# Fitting a Minibinder to the Surface of IsdG

The surface we are looking at combines helices bearing phenylalanines and lysines, strands that offer asparagines for hydrogen bonding, and loops dotted with prolines and polar residues. It belongs to IsdG, a heme-degrading monooxygenase from Bacillales, and our design covers it with a helical minibinder of 81 residues.

Here is the target: MIVVQNKFQTKKGFGEKMGAAFTKNDLETFKGFIRVEVLLTQGVEETDELSVNMYWEDKESFETWRNSDSFKKSHARPAEGSSEAKTESPIISNKISIFDVVAVKEGAVTK

And here is the starting binder: GQEERDSQIYALIPFLKVVVKENGGDNAEENLSPEDLALLYLSVGFLSENLSEDSIREIYKESPATYRVFMRMADKLRAAQ

Keep in mind that the structures are computed, so every effect on binding is a prediction rather than a measurement. Each mutant is made from, and compared with, the best design so far, which we call the parent.

## The target loop around Arg77 and the helix around Phe14

We begin with L51E. Binder Leu51 sits in a loop, where it just grazes target Arg77. The edit is predicted to weaken binding, and the mutant cannot be placed on the target with confidence. So faint a contact hardly explains that, though a charge here may unsettle the binder's own packing.

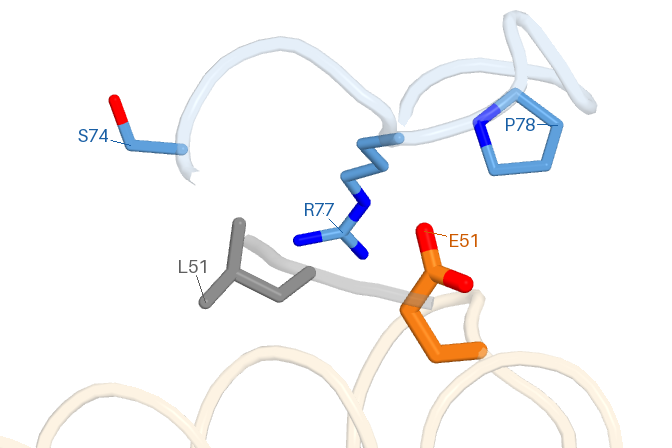
L51E, laid onto the parent's pose near target Ser74, Arg77 and Pro78, with the old side chain gray, the new one orange and target residues blue. In every panel, a dashed line is a polar contact in that particular model; the text follows the consensus of the predictions, so the two can differ.

I59M changes a residue in binder helix 3 that has no consistent contact with the target. This is predicted to be neutral, so we keep the parent. The methionine reaches target Ser74, while binder Ser55 loses its hydrogen bond to the backbone of target Ala76. Perhaps these changes cancel.

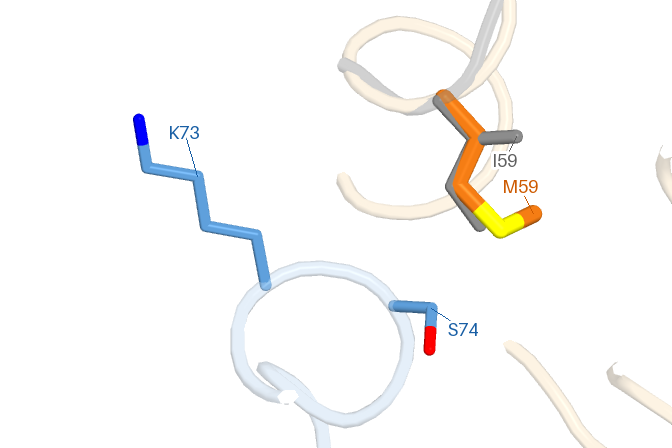
I59M beside target Lys73 and Ser74.

In binder helix 2, Ser43 lightly brushes target Phe14 and Pro90, and S43F puts a large ring there. The result is a predicted loss, with no reliable bound arrangement. The neighbors are hydrophobic, but there may be too little room for phenylalanine.

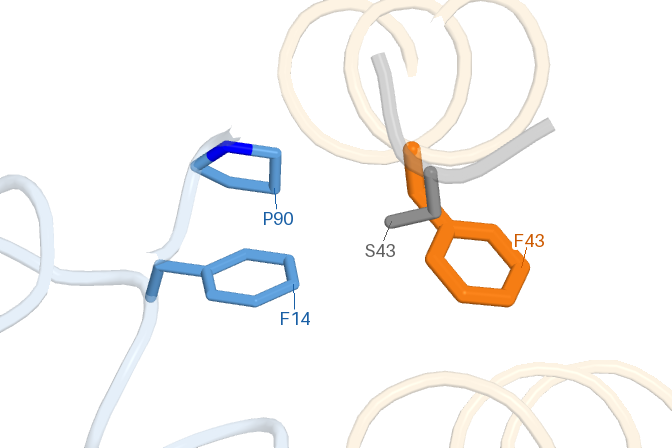
S43F with target Phe14 and Pro90.

Further along that helix, Asn50 hydrogen-bonds through its backbone to target Arg77. N50E leaves predicted binding about the same. The glutamate only skims target Arg77, Pro78, Ser82 and Ser83, while contacts elsewhere come and go. The original hydrogen bond appears replaceable.

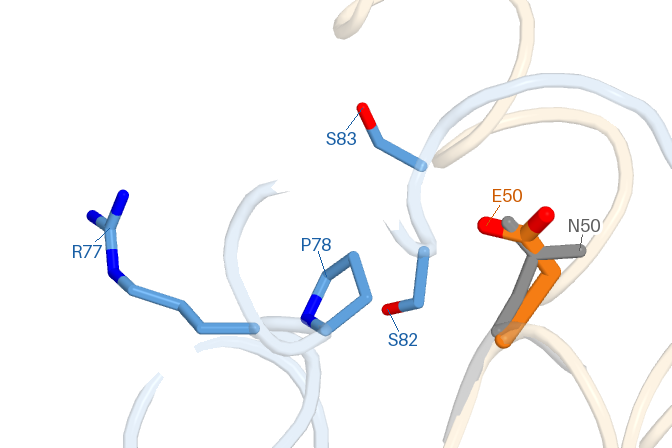
N50E among target Arg77, Pro78, Ser82 and Ser83.

Now consider F15M in binder helix 1, where Phe15 lies against target Phe14, Lys17 and Met18. Mutant and parent are about level by the score. Methionine lets go of target Lys17 but holds the hydrophobic partners, which suggests that a flexible nonpolar chain can stand in for the ring.

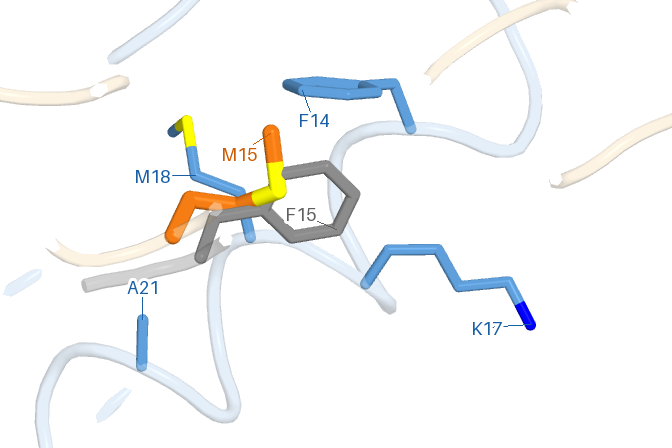
F15M facing target Phe14, Lys17, Met18 and Ala21.

L47D replaces a leucine in binder helix 2 that has no regular partner on the target. It is predicted to be deleterious, and the complex becomes uncertain. Interface contacts offer no explanation. Aspartate is charged and a poor helix former, so it may disturb the binder's fold.

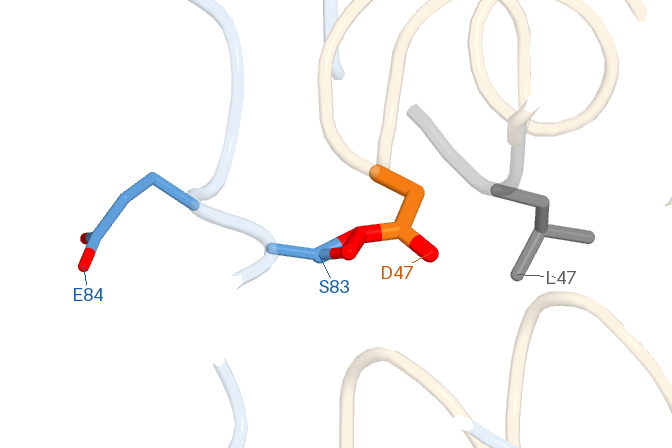
L47D with target Ser83 and Glu84.

Still working from the starting design, we come to L39W. Leu39, in binder helix 2, rests on target Phe14 and Lys17. The edit is predicted to strengthen binding greatly, and this mutant becomes the parent. Tryptophan gives up target Lys17, keeps Phe14, and adds Lys11, Gly13 and Pro90, while binder Leu12 also reaches that proline. The broad, flat ring probably bridges the target's helix and neighboring loops in a way leucine cannot.

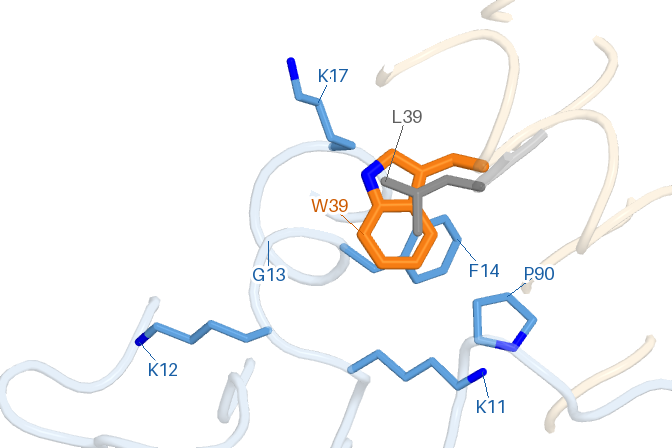
L39W with target Lys11, Lys12, Gly13, Phe14, Lys17 and Pro90.

## The contact faces of binder helices 1 and 2

Y10F/L42A edits both helices. Binder Tyr10 lies against target His75 and Pro78, and binder Leu42 against target Pro90. Together the edits are predicted to be neutral, and neither is kept. The binder shifts on the target, bringing the new phenylalanine to target Phe71, while the alanine still meets target Pro90. We cannot tell whether each edit is harmless or one offsets the other.

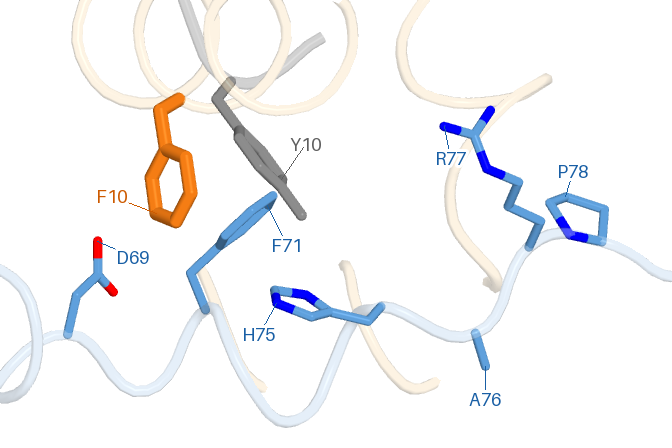
Y10F near target Phe71, His75 and Pro78.

Next is Q2E/W39L. Binder Gln2, at the start of helix 1, has no lasting target contact, whereas binder Trp39 spans target Lys11, Gly13, Phe14 and Pro90. Here we get a large predicted loss. The glutamate forms a salt bridge with target Arg77, but the leucine holds only target Phe14. Having seen the leucine and tryptophan exchange on its own, we can reasonably suspect the missing ring.

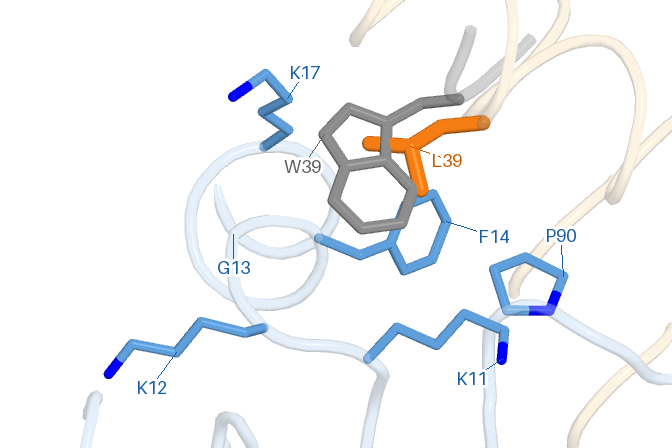
W39L with target Lys11, Gly13, Phe14, Lys17 and Pro90.

W39L/E49R pairs that same reversion with a charge reversal in helix 2. Binder Glu49 leans on target Thr87 and hydrogen-bonds to its side chain, as well as to the target backbone at Lys86 and Thr87. This mutant is inferior by the score. The leucine returns to target Phe14 and Lys17, and the arginine touches target Ala79 and Thr87, hydrogen-bonding to the latter. Losing tryptophan is again the likely cost, and the arginine's own effect is unresolved.

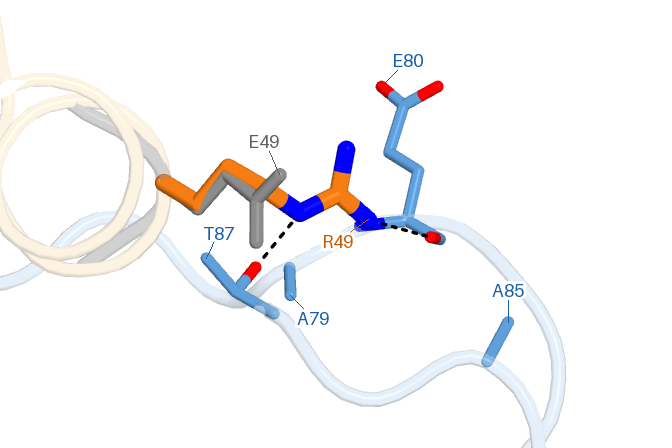
E49R near target Ala79, Glu80, Ala85 and Thr87, with the parent laid onto the mutant's pose.

With Q2Y, we put an aromatic ring in place of the binder's unengaged Gln2. Predicted binding hardly moves. The tyrosine finds no stable partner either, and a ring presumably adds little without a surface to lie on.

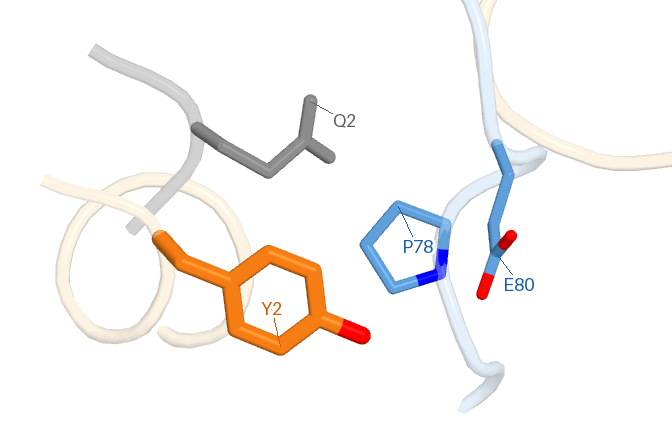
Q2Y with target Pro78 and Glu80.

W39R substitutes a long, positive side chain for the binder ring that covers target Lys11, Gly13, Phe14 and Pro90. It is predicted to impair binding severely, and no trustworthy placement emerges. Size alone seems insufficient: arginine lacks the broad nonpolar face, and nearby target lysines may repel it.

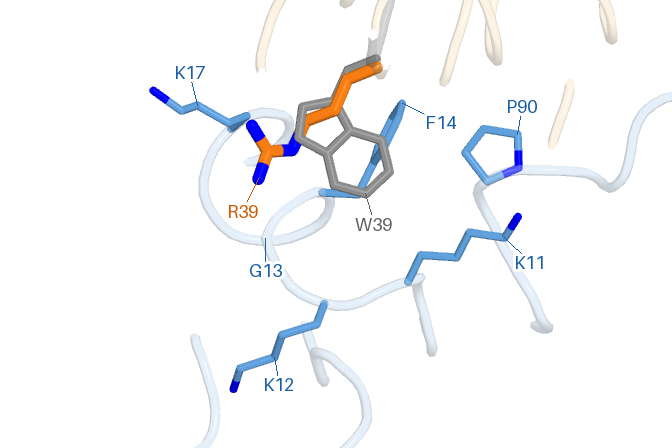
W39R amid target Lys11, Lys12, Gly13, Phe14, Lys17 and Pro90.

## The rim, the strands and the target loop around Thr87

Out in a binder loop, Glu62 makes glancing contact with target Lys73. E62D, which shortens the side chain and keeps its charge, is predicted to be neutral. Aspartate has no persistent contact with the target, but there is probably little here to lose.

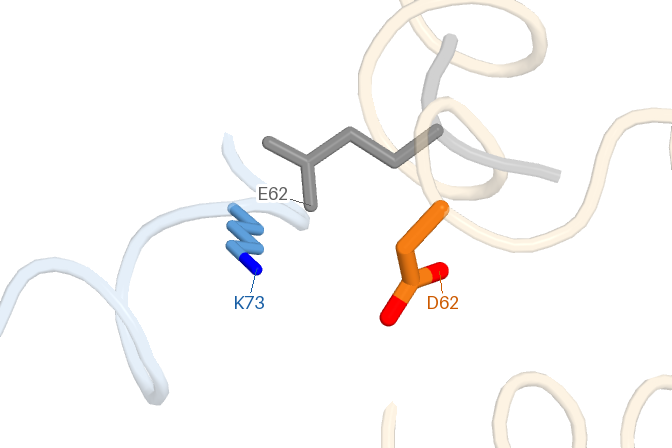
E62D alongside target Lys73.

Binder Ser7, in helix 1, hydrogen-bonds to Asn94 on a target strand, and S7T adds a methyl group. There is no appreciable predicted gain or loss. Threonine sits against the same asparagine without the hydrogen bond, so packing may compensate for the polar contact.

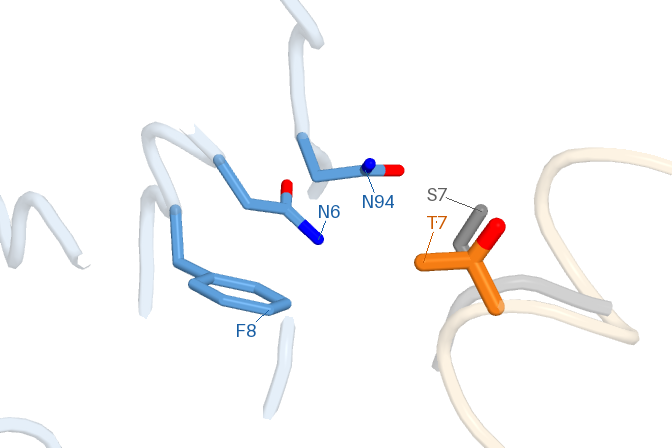
S7T opposite target Asn6, Phe8 and Asn94.

L42F enlarges the residue of binder helix 2 that rests against target Pro90. This edit is predicted to weaken binding. Phenylalanine meets the same proline, so the contacts do not tell us why. Since alanine is tolerated here, at least alongside Y10F, the ring may be too bulky or rigid.

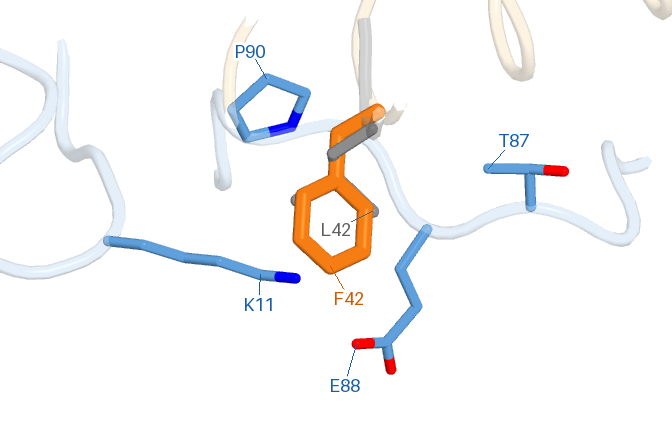
L42F with target Lys11, Thr87, Glu88 and Pro90.

Our parent still carries only L39W when we try E49R/N50Q at the end of helix 2. Binder Glu49 has its hydrogen bonds to target Lys86 and Thr87, and binder Asn50 now just brushes target Ala79 and Ser82. The mutant is superior by the score, and both edits pass into the new parent.

The arginine lies along target Thr87 without those hydrogen bonds, and the glutamine only skims target Ala79, Ser82 and Thr87. Elsewhere, binder Leu42 reaches target Glu88, and binder Glu62 forms a salt bridge with target Lys73. The benefit may come from a subtle resettling of the interface, and we cannot assign it to either edit alone.

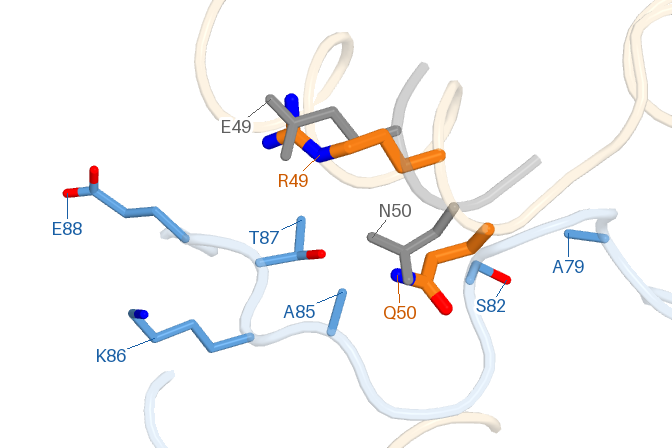
E49R/N50Q with target Ala79, Ser82, Lys86, Thr87 and Glu88.

## The target helix at Ala21

In binder helix 1, Pro14 scarcely reaches target Ala21. P14L is predicted to improve binding, and we carry it forward. Leucine settles against target Ala21 and Phe22. Toward the start of the helix, binder Glu4 gains hydrogen bonds to target Asn94 and Ile96, and binder Ser7 to target Asn6, although binder Tyr10 leaves target His75 and the salt bridge to target Lys73 disappears. Leucine probably covers more nonpolar surface, and removing a helix-distorting proline may also align the helix better with the target's strands.

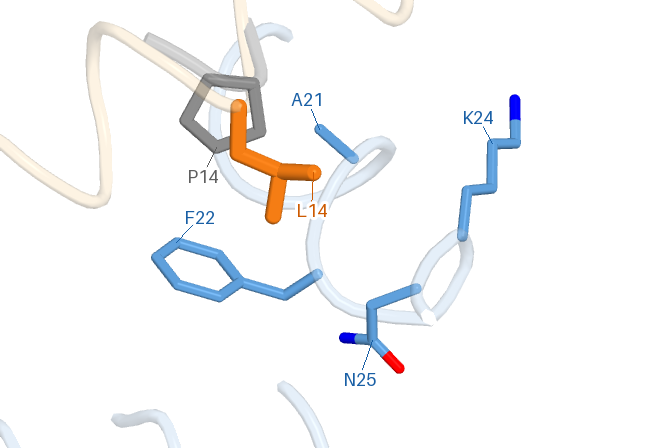
P14L beside target Ala21, Phe22, Lys24 and Asn25.

## The interface as a whole

The best design overall is P14L/L39W/E49R/N50Q. It shows a large predicted gain over the start, and its interface is modeled with confidence.

Here is its sequence: GQEERDSQIYALILFLKVVVKENGGDNAEENLSPEDLAWLYLSVGFLSRQLSEDSIREIYKESPATYRVFMRMADKLRAAQ

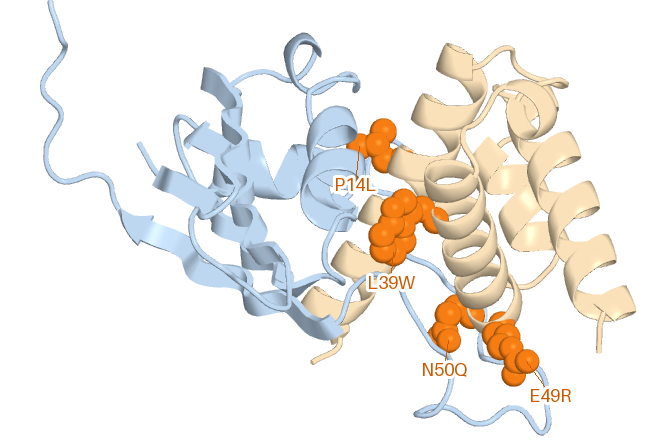
The whole final complex, with the target pale blue, the binder pale orange and the side chains that differ from the start as orange spheres.

So what does this target want from a binder? Above all, the predictions favor a broad aromatic side chain at binder position 39, lying across target Lys11, Gly13, Phe14 and Pro90. They also favor leucine over proline at binder position 14, against target Ala21 and Phe22. That leucine extends a nonpolar face formed by binder Ala11, Leu12, Phe15 and Val18, and methionine serves about as well as phenylalanine at position 15. Near target Thr87, the binder's Arg49 and Gln50 are favored as a pair.

Polar contacts surround this core in the model. Binder Glu4, Ser7 and Gln8 hydrogen-bond to the target's strands, while binder Glu3, Glu22 and Asp36 form salt bridges with target Arg66, Lys24 and Lys17, respectively. Of these binder positions only 7 is tested, and it accepts threonine.

As for what to avoid in the binder, the predictions disfavor leucine or arginine in place of Trp39, and phenylalanine at positions 42 and 43, where space may be limited. They also disfavor acidic replacements for Leu47 and Leu51, which suggests that a hydrophobic residue can matter even when it has little contact with the target.